The target is a DNA-binding transcriptional regulator of the ArsR family, from the Terrabacteria group, and its sequence may cover just one domain: MEKKALDKDTLERITQTFKALGDPTRVRILTYLFDEEHSVGDISETLGLKQSTVSHQLKTLKQLRLVKSRRDGTTIHYSHDDAHVMRMLEQMISHVEHD

The starting design is a 94-residue minibinder: SSFFDRIFRFLGRFFRFLERENPDPERDRRRYRRGRARARARLAATEDPEERARLRERIEELTDAIEILDLQEQLRDDIYEFAYNLDEVRREQQ

This is the structural model for those sequences.
């Protein structure tokens, strides 16, 4: 097998990330963060979800490195991690490139 | 909106990559499994240490190839589900 094949460990990590994105609530939260950062309160009010649910989902999304956080005093703001998501997707093909 | 466009463009590139590399994954899986079965049978029949080492390496290579095919197919399914969820969000924003 040539070195062009996608690394198995990388493929496993990427697969686990996309499996987690099969959850519609996670996708709704993630897409709400596309335009600008938001607090848990903002997300909860806009999406009609309990703050505990939003906080739990954001913790999971952050562990998957799909969102990032910024502390502003006593408030935490979340946003999507664009650079990491795109870099992860690029790794899926980086070992096999043709013309 | 720009982020949506980039994700969908990348997903399209990835599906085309998978189709080019694995146009018939079930055929490839059967071929790898048959090759692995033949290598295992030969390993059981030989006492030559050098041939045994080559056969073990071949078995590991074929096992990895099968696992990669399985992961790629699972990833394809997961990406489809993600794309469906994204499309649902876009429709709701109407």
């Amino acid at each position: 097998m040539e070195k062009k094949a996608l690394d198995k460990d990388t493929l496993e990590r990427i697969t686990q990330t996309f499996k987690a994105l099969g959850d519609p609530t996670r996708v709704r939260i993630l897409t709400y963060l596309f335009d600008e950062e938001h607090s848990v309160g903002d997300i909860s009010e806009t999406l009609g979800l309990k703050q505990s649910t939003v906080s739990h989902q954001l913790k999971t999304l952050k562990q998957l490195r799909l969102v990032k956080s910024r502390r502003d005093g006593t408030t935490i703001h979340y946003s999507h991690d664009d650079a990491h998501v795109m870099r992860m997707l690029e790794q899926m093909i980086s070992h096999v490139e043709h013309d | 909106s720009s982020f949506f466009d980039r994700i969908f463009r990348f997903l399209g590139r990835f599906f085309r990559f998978l189709e080019r590399e694995n146009p018939d994954p079930e055929r490839d899986r059967r071929r790898y499994r048959r090759g692995r079965a033949r290598a295992r049978a030969r390993l059981a029949a030989t006492e030559d240490p050098e041939e045994r080492a080559r056969l073990r390496e071949r078995i590991e290579e074929l096992t990895d190839a099968i696992e990669i095919l399985d992961l790629q197919e699972q990833l394809r399914d997961d990406i489809y589900e993600f794309a469906y969820n994204l499309d649902e969000v876009r429709r709701e924003q109407q």

The site is mostly helical, and two binder helices cover it. Helix 1 lays a row of phenylalanines against target residues including F34, L89, M92 and V96. Helix 3 runs from a salt bridge with target K8, across the hydrophobic patch of target F18, L21 and V27, to another salt bridge with target R28.

Nothing here has been measured: both the structures and the effects on binding are a model's predictions. Each design adds swaps to the best binder so far, called the reference, and swaps always name binder residues.

Problem: What does F10S+E21Q do to the starting design?

Solution: Predicted affinity hardly moves, so the start remains the reference. On helix 1, F10 lies against target L89, E90, M92 and I93, while the small serine keeps only L89. Position 21 goes from no stable contact to grazing target K4 and A5. The contacts do not explain why losing the ring costs so little.

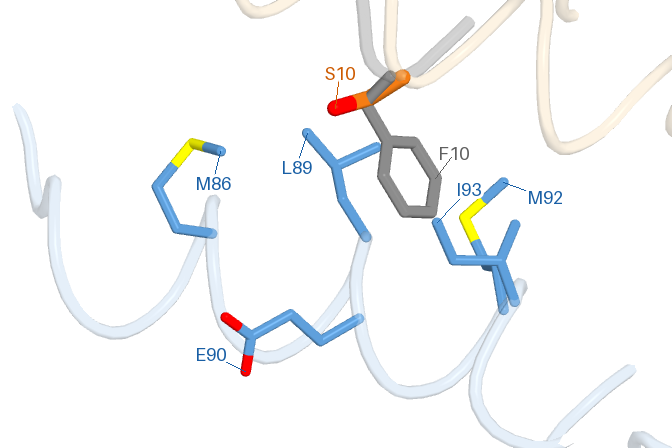
F10S beside target L89, E90, M92 and I93, with the old side chain in gray, the new one in orange and target residues in blue. Throughout, dashed lines are the polar contacts of just the one model drawn; the text counts only contacts that most of the models share.

Problem: How does helix 3 respond to D64N+L71A?

Solution: The pair is predicted to destabilize the complex. Neutral asparagine gives up D64's salt bridge with target K8, and alanine reaches only target L11 where leucine also meets E12. Farther along, binder E92 loses its bridge to target R28. Both lost charge pairing and thinner packing could contribute.

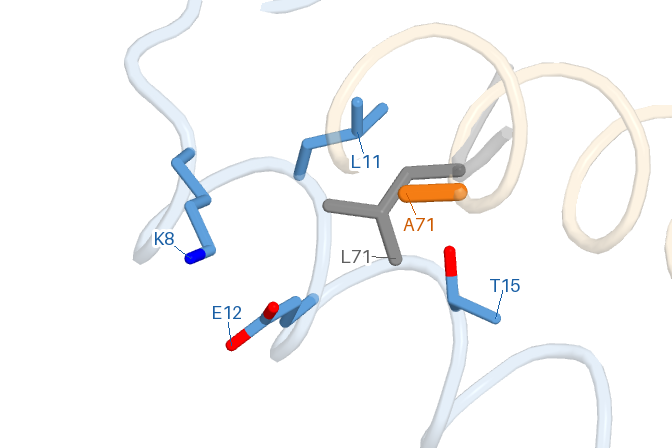
L71A with target K8, L11, E12 and T15.

Problem: What comes of R20S+A65V?

Solution: Predicted affinity falls. Neither position 20 on helix 1 nor position 65 on helix 3 holds a lasting target contact, before or after. Binder R6 does come away from target M86, but the contacts offer no clear cause.

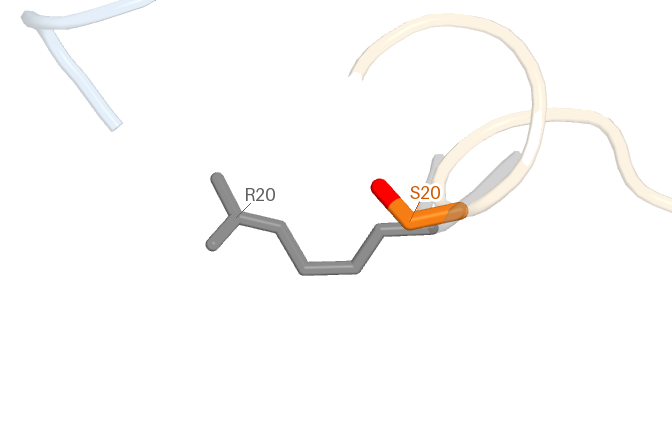
R20S, with the old binder overlaid on the new pose and no target residue near enough to draw.

Problem: Does R20E+E81M change the picture?

Solution: It is computed to be roughly neutral. Position 20 stays clear of the target with its charge reversed. On helix 3, E81 rests against target G22, which methionine only skims, and binder F3 loses target V85. Neither contact seems decisive here.

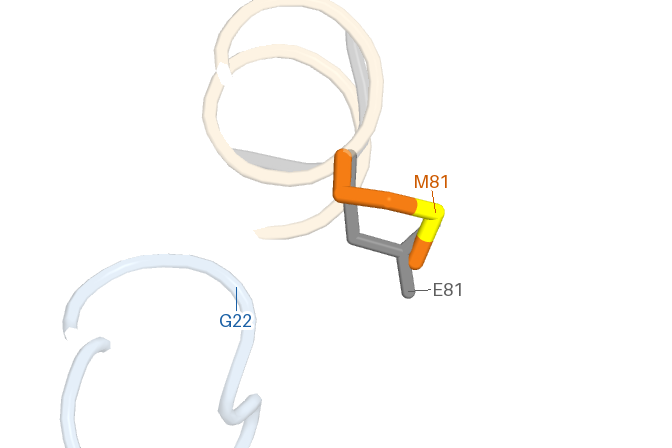
E81M next to target G22.

Problem: Where does F14V+E67R leave the binder?

Solution: Predicted affinity stays about level. On helix 1, valine keeps F14's contact with target M92 and adds I93. On helix 3, arginine trades E67's salt bridge with target K8 for one with target E12, while still leaning on K8. With both charges on offer, this part of the target may accept either sign. Binder F3 and R6 lose target V85 and M86, respectively.

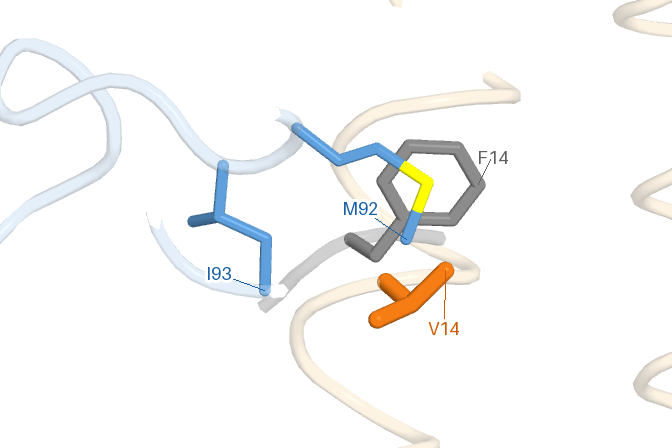
F14V alongside target M92 and I93.

Problem: What is the effect of R13M+Q74N?

Solution: The combination is computed to be unfavorable. On helix 1, methionine settles against target I93, which arginine only brushes. On helix 3, asparagine is a carbon shorter than glutamine and nearly loses hold of target T15. The bridge from binder R6 to target D82 also disappears, so the cost cannot be pinned on one change.

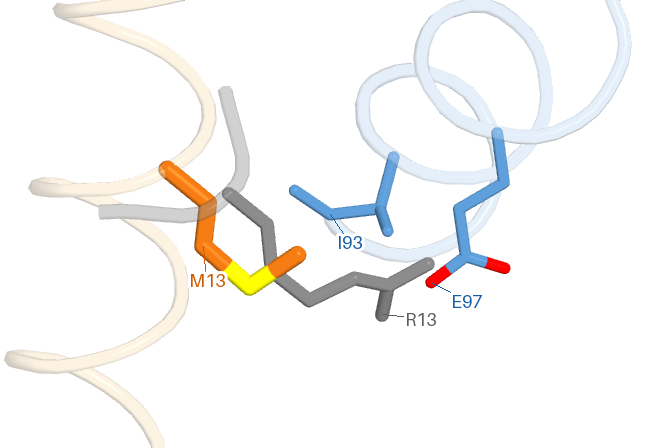
R13M near target I93 and E97.

Problem: How does D78Y+V89I fare?

Solution: Predicted affinity rises, and this design becomes the reference. Both swaps are on helix 3. Tyrosine keeps D78's contacts with target F18 and K19 and extends to T15, while isoleucine adds target V27 to valine's R28 and T31. Larger, less polar side chains plausibly cover this surface better, though neither swap is tested alone. Elsewhere, binder E67 gains packing against target K8, while binder F3 and Q74 lose target V85 and T15, respectively.

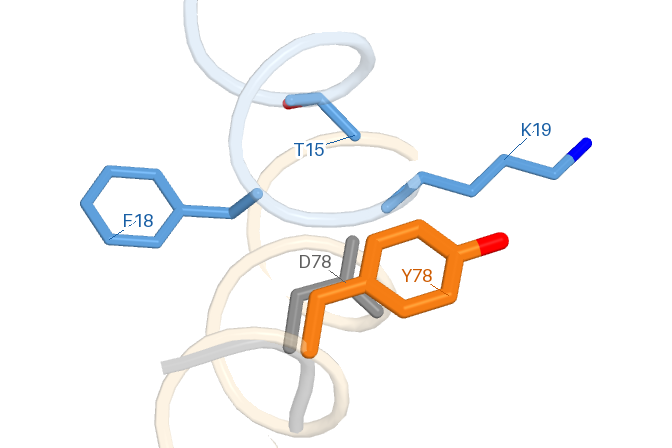
D78Y with target T15, F18 and K19.

Problem: With Y78 and I89 carried forward, what does F4Y+E92Q do?

Solution: The complex is predicted to be about as stable as before. On helix 1, tyrosine sits against target T31 and F34 just as F4 does. Glutamine, at the end of helix 3, drops E92's salt bridge with target R28, suggesting that this bridge is worth little.

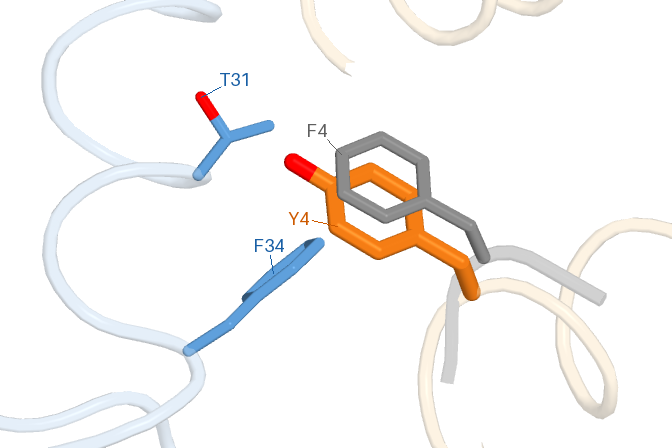
F4Y beside target T31 and F34.

Problem: What about F4W+E92A at the same positions?

Solution: Again, predicted affinity is essentially unchanged. The bulkier tryptophan finds the same partners, target T31 and F34, and alanine cannot pair with target R28. Position 4 appears to accept various aromatic rings, and position 92 seems not to need its charge.

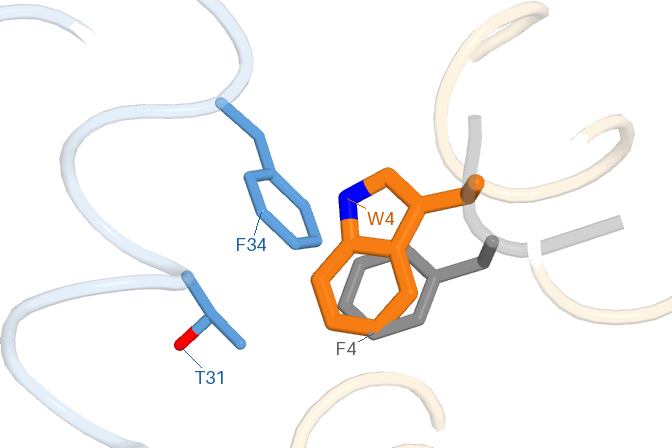
F4W beside target T31 and F34.

Problem: How does R20Y+L71R compare with the reference?

Solution: These swaps are predicted to destabilize the complex. L71 spans target L11, E12 and T15. Arginine keeps L11 and forms a salt bridge with E12 but loses T15, and binder E67 loses its packing against target K8. Position 20 merely trades a faint touch on target V96 and E97 for one on K3. A new ion pair may be poor payment for leucine's nonpolar fit.

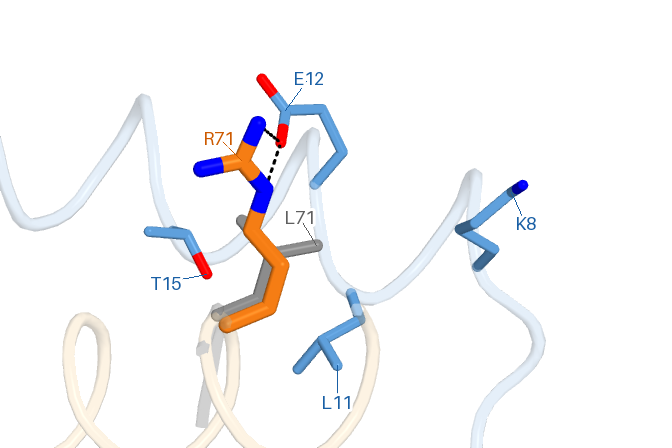
L71R among target K8, L11, E12 and T15.

Problem: What happens on helix 1 with R6K+R13M?

Solution: The computed effect is negligible. Lysine keeps the positive charge but not R6's bridge to target D82, and methionine lies on target I93 as R13 does in this reference. That hints that Q74N is the costly half of R13M+Q74N, although the reference has since changed.

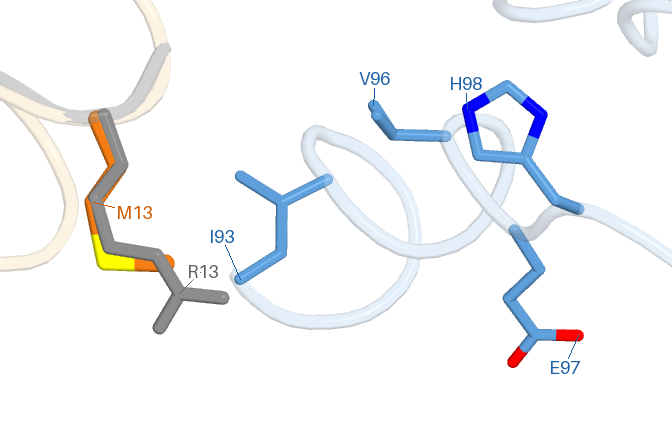
R13M with target I93, V96, E97 and H98.

Problem: What do two aromatic rings, R13F+R20Y, do here?

Solution: They leave predicted affinity about where it is. Phenylalanine loses R13's contact with target I93, and tyrosine loses R20's slight touch on target V96 and E97. Since R20Y is tolerated here, L71R looks the likelier source of the drop with R20Y+L71R.

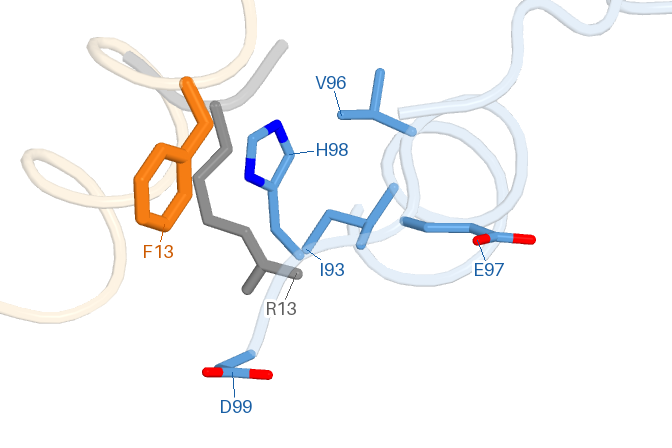
R13F and target I93, V96, E97, H98 and D99.

Problem: How does the interface take I68L+L75V?

Solution: Predicted affinity falls sharply. In the middle of helix 3, L75 reaches target I14 and F18, whereas the shorter valine meets only T15. Leucine at 68 gives up isoleucine's contact with target K8 and just grazes L11, and binder E67 also loses packing against K8. Both swaps remain hydrophobic, so reach and branching probably matter at these positions.

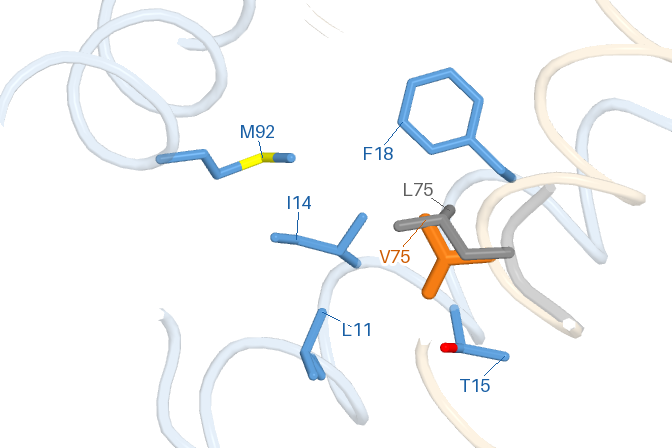
L75V amid target L11, I14, T15, F18 and M92.

Problem: What is the result of R16D+R20K?

Solution: The pair is predicted to neither stabilize nor destabilize the complex appreciably. Position 16 on helix 1 has no lasting target partner with either charge, and lysine at 20 loses only arginine's glancing contact with target V96 and E97. Elsewhere, binder L75 picks up target T15. Both swaps sit at the fringe of the site, which may be why they matter so little.

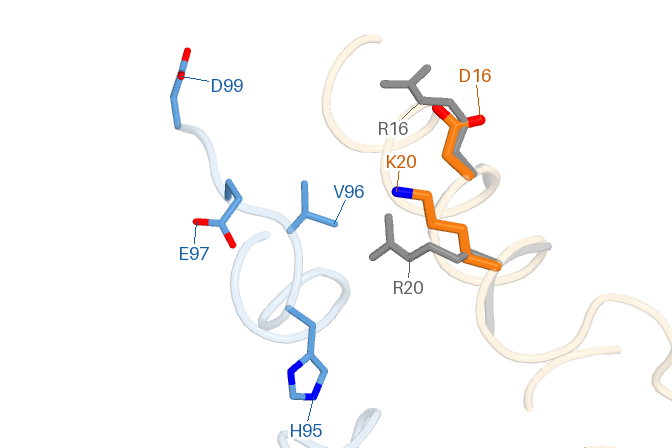
R20K and R16D with target H95, V96, E97 and D99.

Problem: What follows from E67L+I68L?

Solution: This pair is computed to be unfavorable. Leucine at 67 loses both the salt bridge and the packing that glutamate makes with target K8. Leucine at 68 again sits loosely, only brushing target K8 and L11. Binder L75 gains target T15, but that apparently cannot offset the looser hold around K8. The drop is smaller than with I68L+L75V, which suggests that L75V carries a cost of its own.

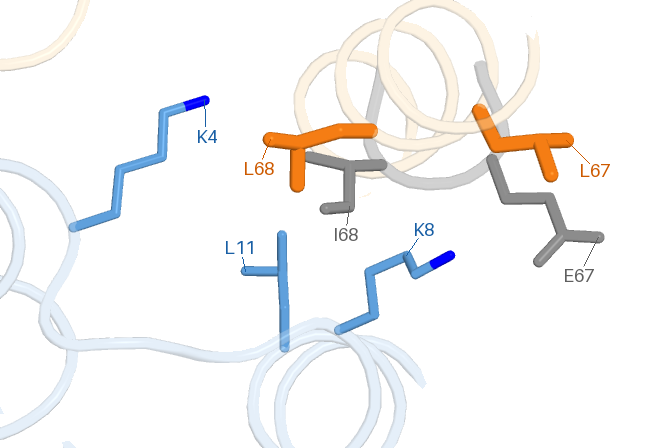
I68L and E67L near target K4, K8 and L11.

Problem: How does F17L+L75S turn out?

Solution: Predicted affinity falls. On helix 1, leucine keeps F17's contact with target V96 and adds E97. On helix 3, serine behaves much as valine does, giving up target I14 and F18 and touching only T15. A small polar side chain is a poor match for those two nonpolar residues, so L75S is the likelier cause, though F17L cannot be cleared.

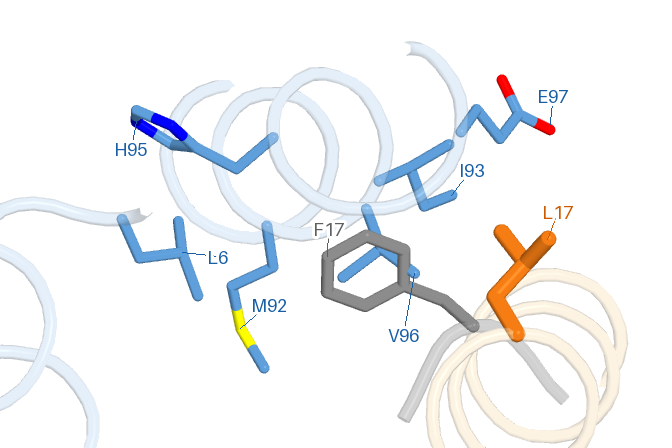
F17L with target L6, M92, I93, H95, V96 and E97.

Problem: What does E81D+F82H do on helix 3?

Solution: It is computed to be strongly unfavorable. In the reference, E81 rests on target G22 and F82 lies across the hydrophobic patch of target F18, L21 and V27. The variant cannot be placed on the target with any confidence, so its new contacts are unknown. Since position 81 tolerates methionine in R20E+E81M, a polar histidine on that patch is the main suspect, but aspartate, a poorer helix former than glutamate, could also contribute.

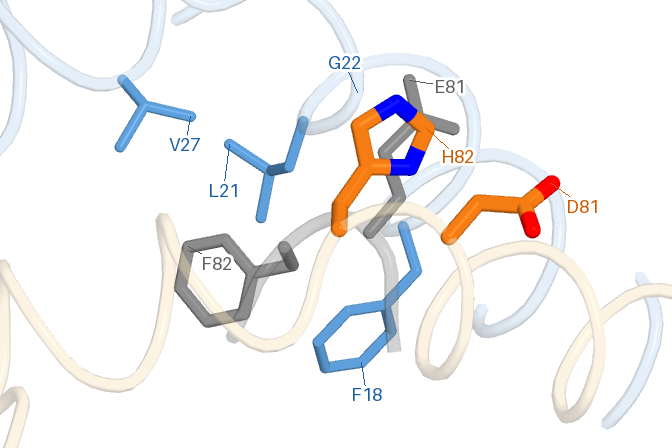
F82H and E81D, with the variant overlaid on the reference's pose beside target F18, L21, G22 and V27.

Problem: How does helix 1 respond to F3R+F15L?

Solution: These swaps are predicted to stabilize the complex, and the design becomes the reference. Arginine still lies against target F34, as F3 does, and adds a hydrogen bond to that residue's backbone. Position 15 stays away from the target before and after. Binder L75 gains target T15, while binder R6 loses its bridge to target D82. Arginine's long stem and polar tip offer a plausible explanation, but an indirect effect of F15L cannot be excluded.

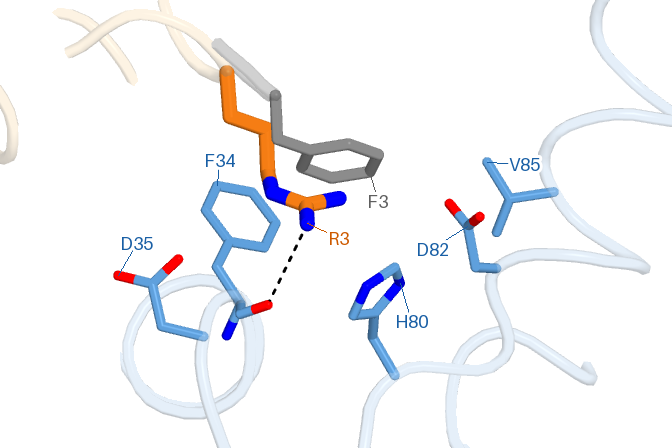
F3R with target F34, D35, H80, D82 and V85.

Problem: With R3 and L15 also carried forward, what comes of I7Y+F82V?

Solution: Predicted affinity holds roughly steady, and the reference stays. On helix 1, I7 touches only target F34, whereas tyrosine also reaches H80, V85, M86 and L89 and hydrogen bonds to H80 and D82. On helix 3, valine keeps F82's contacts with target F18 and L21 but falls short of V27. Binder R3 and R6 gain contacts around target D82, while binder F10 and Q72 lose target M92 and L11, respectively. A gain at 7 may cancel a loss at 82, or both swaps may be nearly neutral.

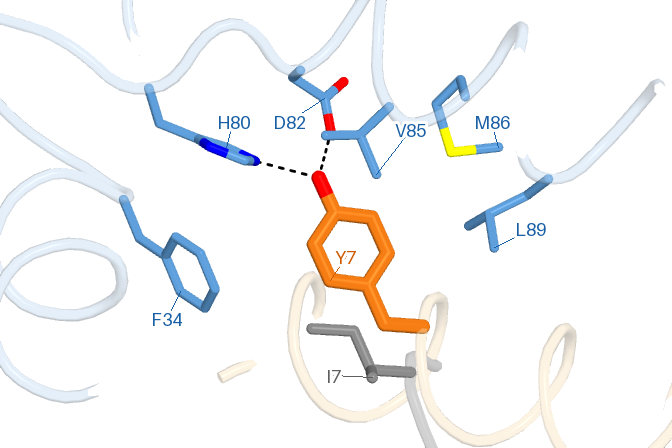
I7Y among target F34, H80, D82, V85, M86 and L89.

The best design overall carries F3R+F15L+D78Y+V89I. Its predicted affinity is far above that of the start, and its interface is modelled with confidence. Its sequence is: SSRFDRIFRFLGRFLRFLERENPDPERDRRRYRRGRARARARLAATEDPEERARLRERIEELTDAIEILDLQEQLRDYIYEFAYNLDEIRREQQ

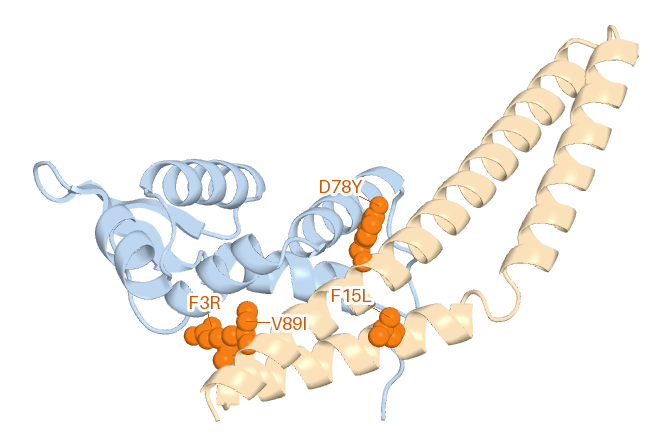
The whole final complex, with the target in pale blue, the binder in pale orange and the side chains that differ from the start as orange spheres.

The predictions favor a binder whose helix 3 fits closely along the target surface from L11 to V27. That means leucine at binder positions 71 and 75, and a nonpolar side chain at 82 facing target F18 and L21. Tyrosine at 78 and isoleucine at 89, favored as a pair, widen that coverage. Around target K8, the predictions support keeping binder D64 and I68, with a charged residue at 67 that can pair with target K8 or E12.

Helix 1 appears more forgiving. Arginine at 3, against target F34, is favored together with leucine at 15, and position 4 accepts phenylalanine, tyrosine or tryptophan. The outlying salt bridges from binder R6 and E92 look dispensable. Because every swap comes in a pair, the lessons for single positions are inferences, but the changes to avoid cluster on helix 3: shortening 75, putting alanine or arginine at 71, loosening the hold on target K8, and combining histidine at 82 with aspartate at 81.